# Fitting an antibody to a helix and strand edge of phosphoglycerate mutase

How does an antibody cover exposed hydrophobic side chains while satisfying the charges and backbone groups beside them? This site on phosphoglycerate mutase from Xanthomonadaceae poses that problem across a helix, a strand edge and nearby loops. All structures and outcomes here are computed, not measured.

Target sequence: MQTTFIVVRHAEKLAGGAEDPPLDGDGQARAQALAQTLAEVPLQAVYSTPTRRTRETAAPVAAAMGLEVRDYDPGLAPSELATMLHIRHAGDTVLLVGHSNTVPGIVTALCACPVDPLTEEDYGDLYLVRLSADGEATMERGRF

Starting antibody Fv: VH: QVQLQESGPGLVKPSETLSLTCTVSGFSVSDAFLHWVRQAPGKGLEWLGVIFASGKLYYNTPFTSRLTISVDTSKNQFSLKLSSVTAADTAVYYCARDRFGNLDHWGQGTLVTVSS VL: EIVLTQSPDFQSVTPKEKVTITCRASQSVLRFFHWYQQKPDQSPKLLIKHVSTLHSGIPSRFSGSGSGTDFTLTINSLEAEDAATYYCQQTFLGHWTFGQGTKLEIK

Modelled complex:
């Protein structure tokens, strides 16, 4: 049994300082690219925080898979989220969409491995975490 | 605030079914994972099983043939049934809440004695 | 099944001492690991979650460390009220196991 988490930051957001900005045109294109990148991945669940930019990043791939985008509480510590979801989705493949300040911590909590910080300019990093039943964890970094 | 309270008979005869109910307040049984844990007198903690908010169930392996956990959302309760009990099932039984992979609130526990 | 083995089983302790309790898992549980405290005639309570994070209301004299298979609970300056039994727990991939417990008594 293998448990897989795919973790990404939301795509490019509309500039201008709005409180809950949507994706901009580059961001919309990147959300479509995420769906293409994951087209053959058998996702069982898709999660995002309840912001426009994260939900919109998740929406194309969720729609393609016939899945709802489920909210998770942005106030959860990365370790709390990782613990809850890895239990809930043991044996599953799950997509998580988060933020530049939380994604590295979420990946670290899942794999127990070091992950460099992201800046506000970093878009397109994809973290693939695999957990095996015997306690092995791997993390692979990709792009979307 | 969050509270859990176990209830049920304190004495059960061998070969019969032990039945307990956990009544919760301060949260909905549908918003958490709900565990049963027991502790034989003078012994350590033994995890029995869990019911997820989704209704998914996991039982500790030795108990899979004897243990039933169920939930009643309308009463905000969940229950334990353990069939074919022996003296080895004498213990304090706890219900506990789990939201994030750890048992963050526990009931006060109820002693169940299995004796003829 | 993942077995957690605590050490020591029992320890007599003096107030103000530093106390260390260890827990070893039979396989890696990464960081999905917690500690509980049970005082005499009381229910257990969550002490440390996710290896090292103090649960709300837990004094800072408690700390946790480790990863993988080897975990440690430390009480930096023991107080009399810390006399209790301490249990480690793992929750890796939806499996729940407690260690056998470590009882601390005041000398």
């Amino acid at each position: 049994m293998q448990t897989t988490f795919i973790v990404v930051r939301h795509a490019e957001k509309l500039a201008g300082g709005a409180e809950d900005p949507p994706l901009d045109g580059d961001g919309q294109a990147r959300a479509q690219a995420l769906a293409q990148t994951l087209a053959e991945v058998p996702l069982q669940a898709v999660y995002s925080t309840p912001t426009r930019r994260t939900r919109e990043t998740a929406a194309p791939v969720a729609a393609a898979m016939g899945l709802e985008v489920r909210d998770y509480d942005p106030g959860l510590a990365p370790s709390e989220l990782a613990t809850m979801l890895h239990i809930r989705h043991a044996g599953d493949t799950v997509l998580l969409v988060g933020h530049s300040n939380t994604v590295p911590g979420i990946v670290t909590a899942l794999c127990a491995c070091p992950v460099d910080p992201l800046t506000e300019e970093d878009y397109g990093d994809l973290y693939l975490v695999r957990l095996s039943a015997d306690g092995e964890a791997t993390m692979e970094r990709g792009r979307f | 605030q969050v509270q859990l309270q176990e209830s049920g008979p304190g004495l059960v005869k061998p070969s019969e079914t032990l039945s307990l109910t956990c009544t919760v307040s301060g949260f909905s049984v549908s918003d958490a994972f709900l565990h049963w844990v027991r502790q034989a007198p003078g012994k350590g903690l033994e995890w029995l099983g869990v019911i997820f908010a989704s209704g998914k169930l996991y039982y500790n392996t030795p108990f899979t043939s004897r243990l039933t956990i169920s939930v009643d959302t309308s009463k905000n309760q969940f229950s334990l049934k353990l069939s074919s009990v022996t003296a080895a099932d004498t213990a304090v039984y706890y219900c506990a809440r789990d939201r994030f992979g750890n048992l963050d609130h526990w009931g006060q526990g109820t002693l169940v004695t299995v004796s003829s | 099944e993942i077995v957690l083995t605590q050490s020591p089983d029992f320890q007599s302790v003096t107030p103000k001492e530093k106390v260390t309790i260890t827990c070893r898992a039979s396989q890696s549980v990464l960081r999905f690991f917690h500690w509980y405290q049970q005082k005499p005639d009381q229910s257990p309570k969550l002490l440390i979650k996710h290896v090292s994070t103090l649960h709300s209301g837990i004094p800072s004299r408690f700390s946790g460390s480790g990863s993988g298979t080897d975990f440690t609970l430390t009480i930096n300056s023991l107080e009399a009220e810390d006399a209790a039994t301490y249990y480690c727990q793992q929750t890796f991939l939806g499996h729940w196991t407690f260690g056998q417990g470590t009882k601390l008594e005041i000398k």

Numbering is sequential along each chain and follows no antibody convention.

## Light-chain loops at the helix and strand edge

Light-chain L93S replaces a CDR-L3 leucine that rests against target T3, H86 and A90 and makes a backbone hydrogen bond to H86. Once it is made, binding is expected to decrease sharply from the starting design. The mutant cannot be placed reliably on the target, perhaps because serine is too small and polar to cover this patch.

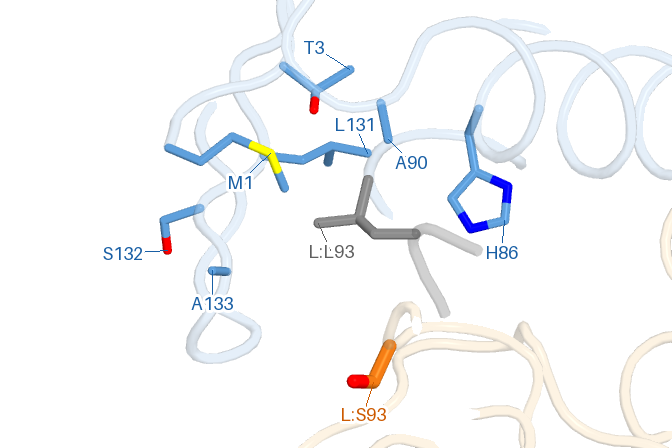
Light-chain L93S overlaid on the earlier pose near target T3, H86 and A90, with the old side chain gray, the new orange and target residues blue. The close-ups each come from a single predicted structure, whose polar contacts are dashed; the text goes by what most predictions agree on, which may be fewer bonds.

Light-chain T91V changes a threonine that only grazes target T83, H86 and I87. Relative to the start, predicted binding improves greatly, making this the best design so far. Valine settles against target I87. It has a methyl where threonine has a hydroxyl, which probably suits that hydrophobic neighbor better.

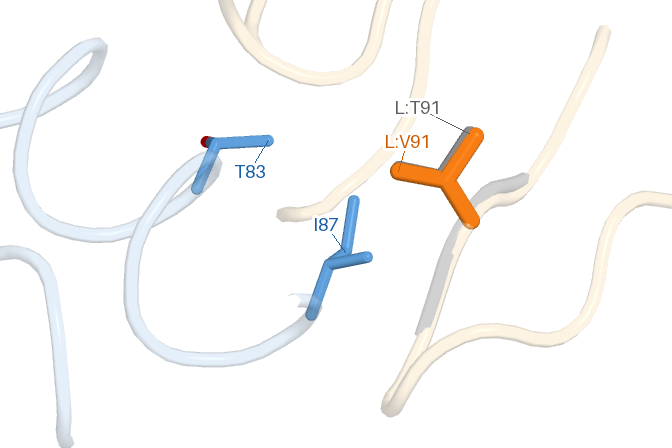
Light-chain T91V beside target T83 and I87.

Light-chain S28T adds a methyl to a CDR-L1 serine lying against target G135. This mutant's predicted affinity sinks far below that of the best design so far. Threonine still meets the same glycine, so the contacts do not explain the loss.

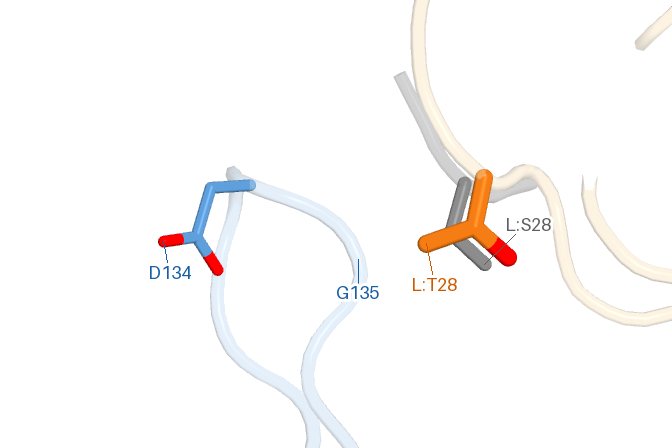
Light-chain S28T beside target D134 and G135.

## The helix face and its flanks

Heavy-chain F100L + light-chain F32I replaces two rings, the first touching target L76, E80 and M84, the second target A82, T83 and H86. When you put both into the binder, modelled affinity falls steeply. No dependable pose emerges. Branched aliphatic side chains may cover the helix less well than rings, but neither substitution can be blamed individually.

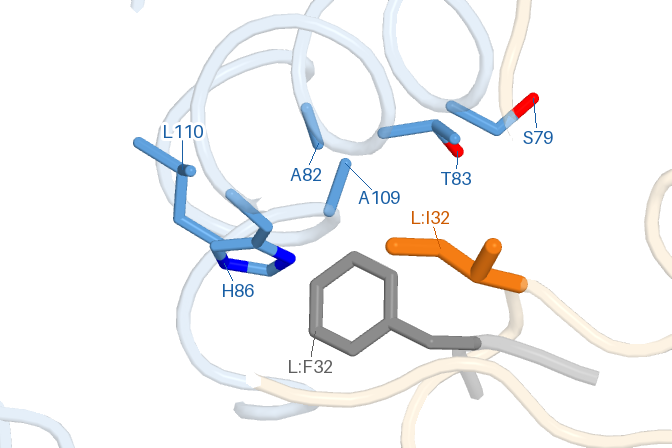
Light-chain F32I near target A82, T83 and H86.

Heavy-chain F100Y adds a hydroxyl to the CDR-H3 ring that meets target L76, E80 and M84. With it in place, predicted binding rises, and it joins light-chain T91V in the best design so far. Tyrosine keeps the same partners, leaving the gain unexplained by contacts, though a polar tip may suit a partly charged patch.

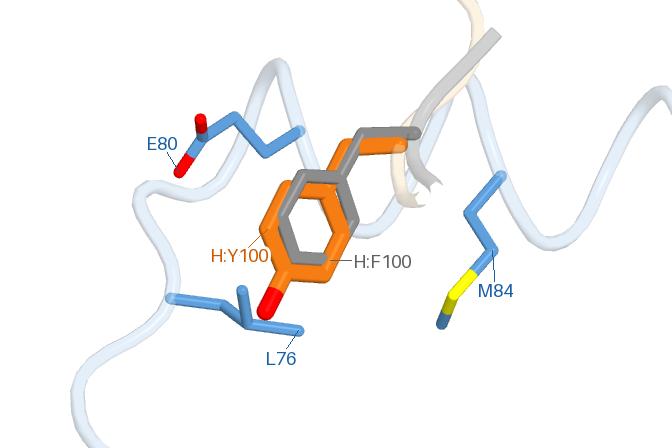
Heavy-chain F100Y with target L76, E80 and M84.

Light-chain F92L replaces a ring lying against target A133 and G135. Once leucine is there, binding is expected to decrease. It only brushes target H86, S132, A133 and G135. Light-chain L30, F32 and L93 gain contacts with target G135, L110 and S132, respectively, but these apparently cannot make up for the ring's broad surface.

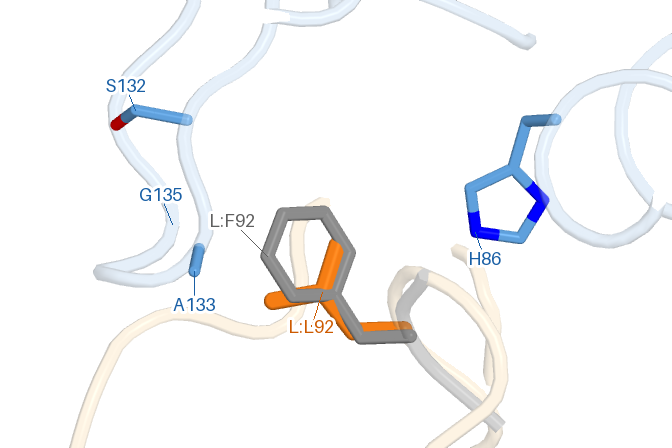
Light-chain F92L near target H86, S132, A133 and G135.

Light-chain F32K + G94F changes the ring on target A82, T83 and H86, along with a glycine that skims target I87. Relative to the best design so far, predicted binding deteriorates severely, and the mutant's placement is uncertain. Burying lysine's charge or crowding the former glycine position could each contribute.

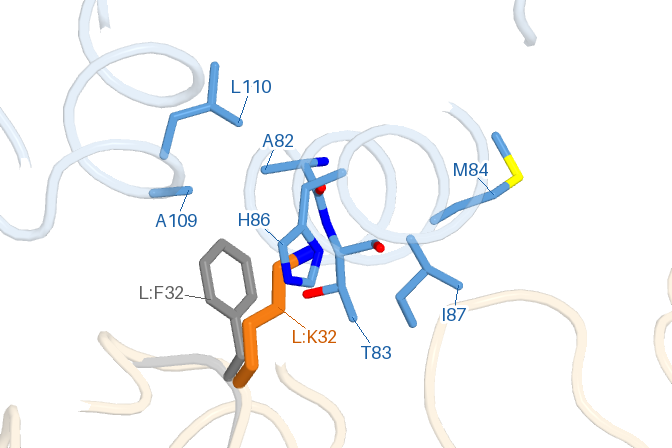
Light-chain F32K overlaid on the earlier pose near target A82, T83 and H86.

Light-chain L93V shortens the leucine that touches target T3, H86 and A90. The mutant's computed affinity drops far below that of the best design so far. Valine meets target H86, I87 and A90 but loses T3 and the backbone hydrogen bond to H86, while light-chain V91 loses its packing against target I87. Together with the serine result, this suggests that leucine's reach and shape matter beyond simple hydrophobicity.

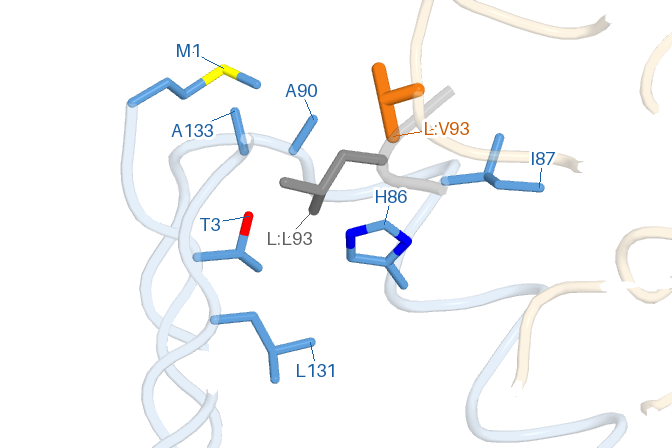
Light-chain L93V among target T3, H86, I87 and A90.

## CDR-H3 at the start of the helix

Heavy-chain Y100H puts a smaller, more polar ring in place of the tyrosine on target L76, E80 and M84. When you make this substitution, predicted affinity falls. Histidine keeps target L76 and E80 but loses M84, probably giving up useful hydrophobic contact with the methionine.

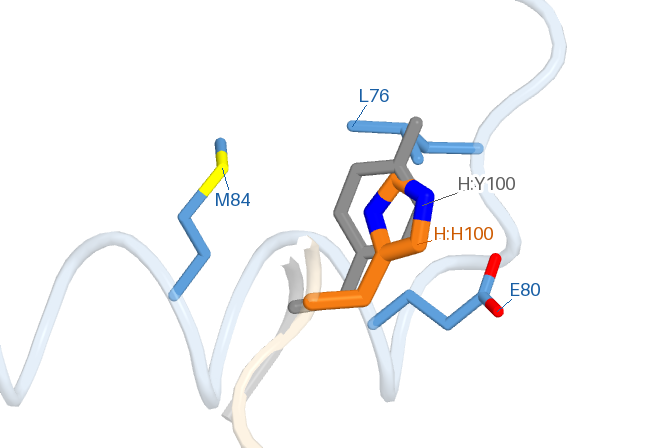
Heavy-chain Y100H with target L76, E80 and M84.

Heavy-chain Y100N exchanges the same tyrosine for a short amide. With asparagine in place, modelled binding falls sharply. Of its former partners only target E80 remains, although heavy-chain F33 now leans on target R88. The series suggests that this position needs a ring large enough to span the patch.

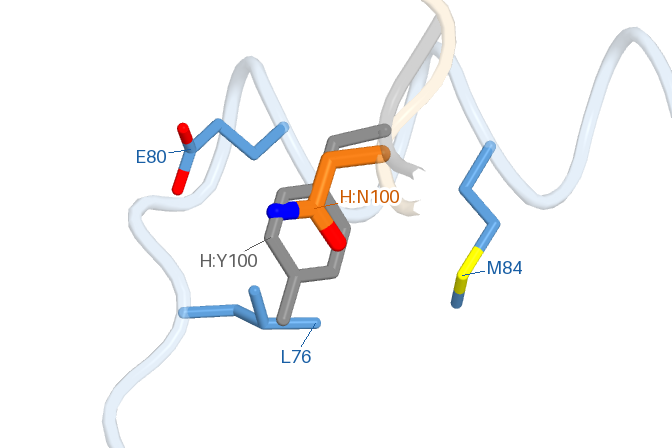
Heavy-chain Y100N with target L76, E80 and M84.

## CDR-L1 and the middle of the helix

Light-chain F32A + V91T trims the ring on target A82, T83 and H86 and returns the valine on target I87 to threonine. Once both are made, binding is expected to decrease greatly. No reliable pose is found. Both substitutions remove nonpolar surface facing the helix, a plausible cause, though their shares cannot be separated here.

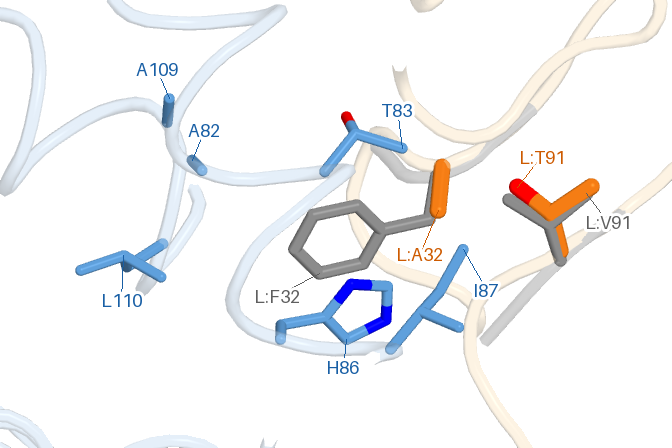
Light-chain F32A + V91T overlaid on the earlier pose near target A82, T83, H86 and I87.

Light-chain S28F + F32L alters that ring and the serine touching target G135, which in the best design so far also hydrogen-bonds to the glycine's backbone. For this pair, predicted binding deteriorates severely, with no trustworthy placement. Phenylalanine cannot supply serine's hydroxyl, and leucine lacks a flat face; either could matter.

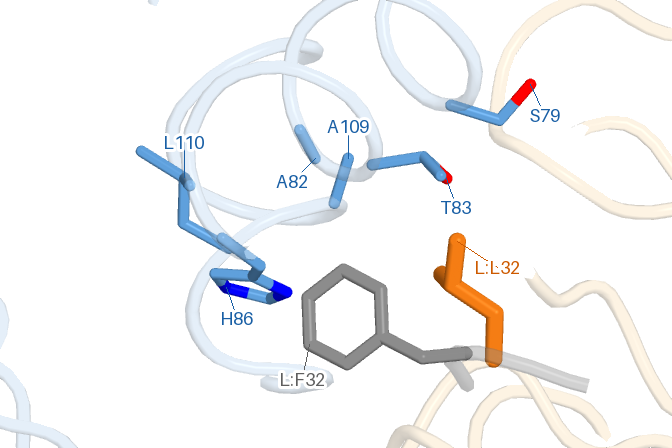
Light-chain F32L near target A82, T83 and H86.

Light-chain F32A alone leaves a methyl where the ring meets target A82, T83 and H86. This mutant's predicted affinity sinks far below that of the best design so far, and its pose is unresolved. Removing the ring is thus enough for a large loss, suggesting that it anchors the antibody on the helix.

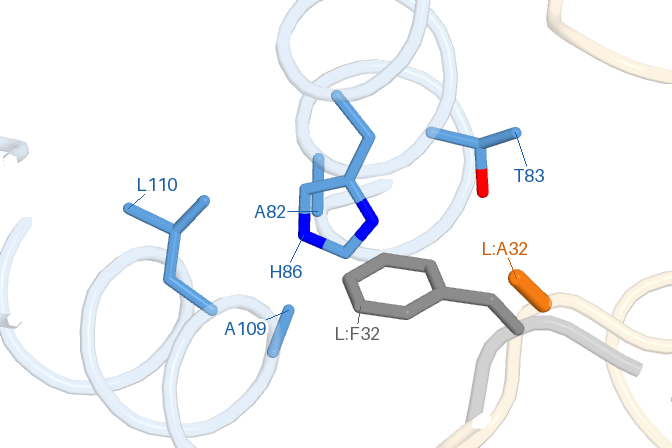
Light-chain F32A near target A82, T83, H86 and L110.

Heavy-chain F52E + light-chain F32Q puts polar groups in place of a ring grazing target I87 and the ring on target A82, T83 and H86. When you introduce both, computed affinity falls steeply. The antibody adopts a different pose, with light-chain Q32 hydrogen-bonding to target T37 and the backbone of R143. Heavy-chain E52 forms a salt bridge with target R141 but lies near the like charges of D122 and D125. These contacts probably reflect loss of the original fit more than a useful alternative.

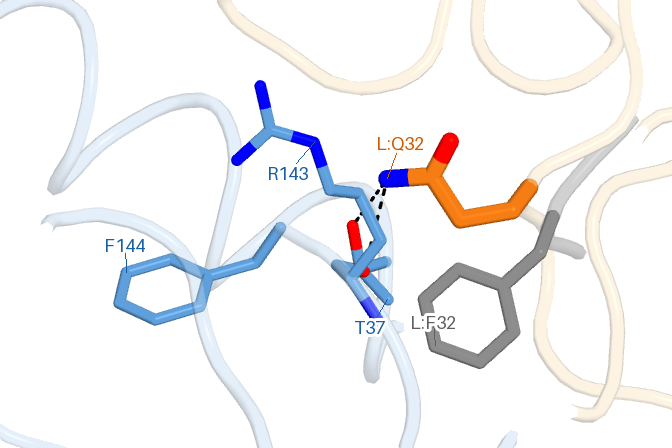
Light-chain F32Q near target T37, R143 and F144, with the old binder overlaid on the new pose.

Light-chain F32T substitutes a small, branched alcohol for the ring on target A82, T83 and H86. With threonine in place, predicted binding falls sharply. As with alanine, no convincing pose appears, consistent with a need for broad nonpolar coverage here.

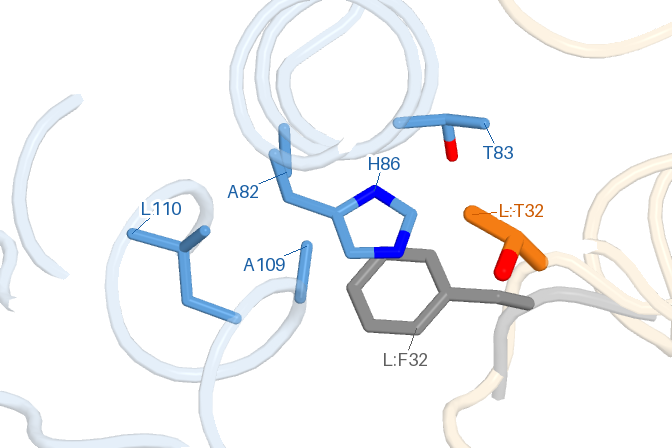
Light-chain F32T overlaid on the earlier pose near target A82, T83 and H86.

## The end of the helix and the neighboring loop

Heavy-chain F33D + light-chain H95R changes a ring that lightly touches target I87 and R88, and a histidine with no consistent target contact. Once both are made, binding is expected to increase, and the pair enters the best design so far. Heavy-chain D33 forms a salt bridge with target R88, light-chain R95 hydrogen-bonds to the backbone of target A133, and light-chain F92 gains contact with target H86. Giving loosely engaged positions complementary polar partners probably helps, but neither substitution can take the credit alone.

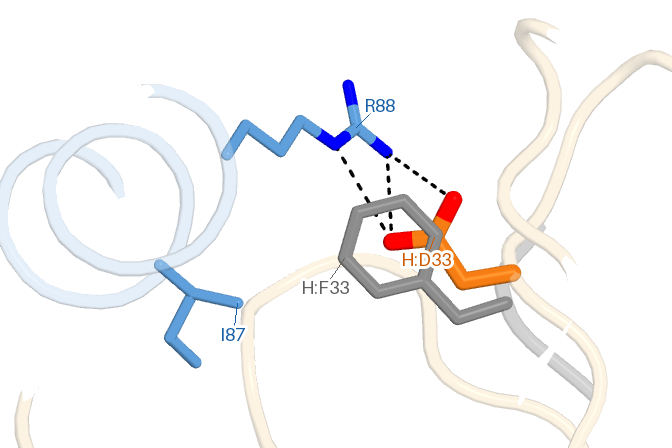
Heavy-chain F33D beside target I87 and R88.

Light-chain F92Y adds a hydroxyl to the ring on target H86, A133 and G135. The mutant's predicted affinity stays about level with the best design so far, so phenylalanine is kept. Tyrosine retains target H86 and G135, loses A133 and hydrogen-bonds to the backbone of S132. The gain and loss may roughly cancel.

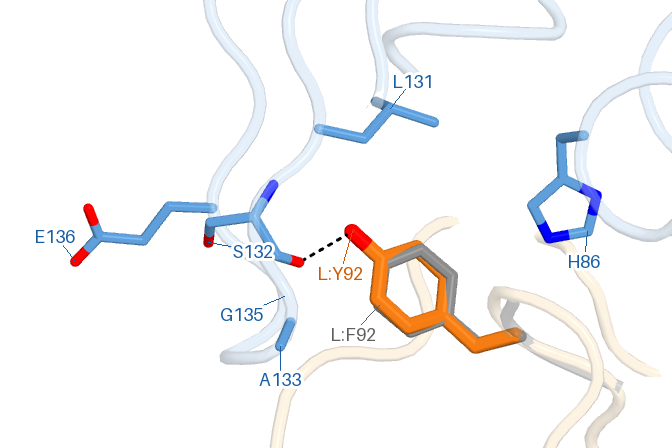
Light-chain F92Y near target H86, S132, A133 and G135.

## The whole interface

The best design overall carries heavy-chain F33D + F100Y and light-chain T91V + H95R, and is predicted to bind far better than the start.

Final sequence: VH: QVQLQESGPGLVKPSETLSLTCTVSGFSVSDADLHWVRQAPGKGLEWLGVIFASGKLYYNTPFTSRLTISVDTSKNQFSLKLSSVTAADTAVYYCARDRYGNLDHWGQGTLVTVSS VL: EIVLTQSPDFQSVTPKEKVTITCRASQSVLRFFHWYQQKPDQSPKLLIKHVSTLHSGIPSRFSGSGSGTDFTLTINSLEAEDAATYYCQQVFLGRWTFGQGTKLEIK

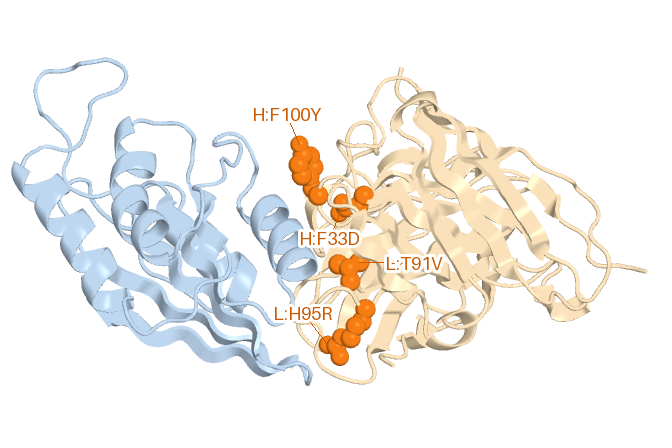
The final complex, with the target pale blue, the binder pale orange and side chains that differ from the start as orange spheres.

The predictions favor closely fitted hydrophobic surface along the target helix. On the light chain, that means phenylalanine at 32 against target A82, T83 and H86, valine at 91 against target I87, leucine at 93 reaching target T3, and phenylalanine or tyrosine at 92. Heavy-chain position 100 does best with tyrosine spanning target L76, E80 and M84.

Around this core, they favor keeping light-chain S28 beside target G135 and, as a pair, heavy-chain D33 facing target R88 with light-chain R95 reaching the target backbone at A133. The salt bridge from light-chain K49 to target E80 and the packing of light-chain W96 against target I87 appear in both the starting and final designs, though their importance is untested.

The predictions argue against shrinking the well-packed rings, shortening light-chain L93 or enlarging light-chain S28. They also caution against valuing a new hydrogen bond or salt bridge without checking what packing is lost and whether the pose holds.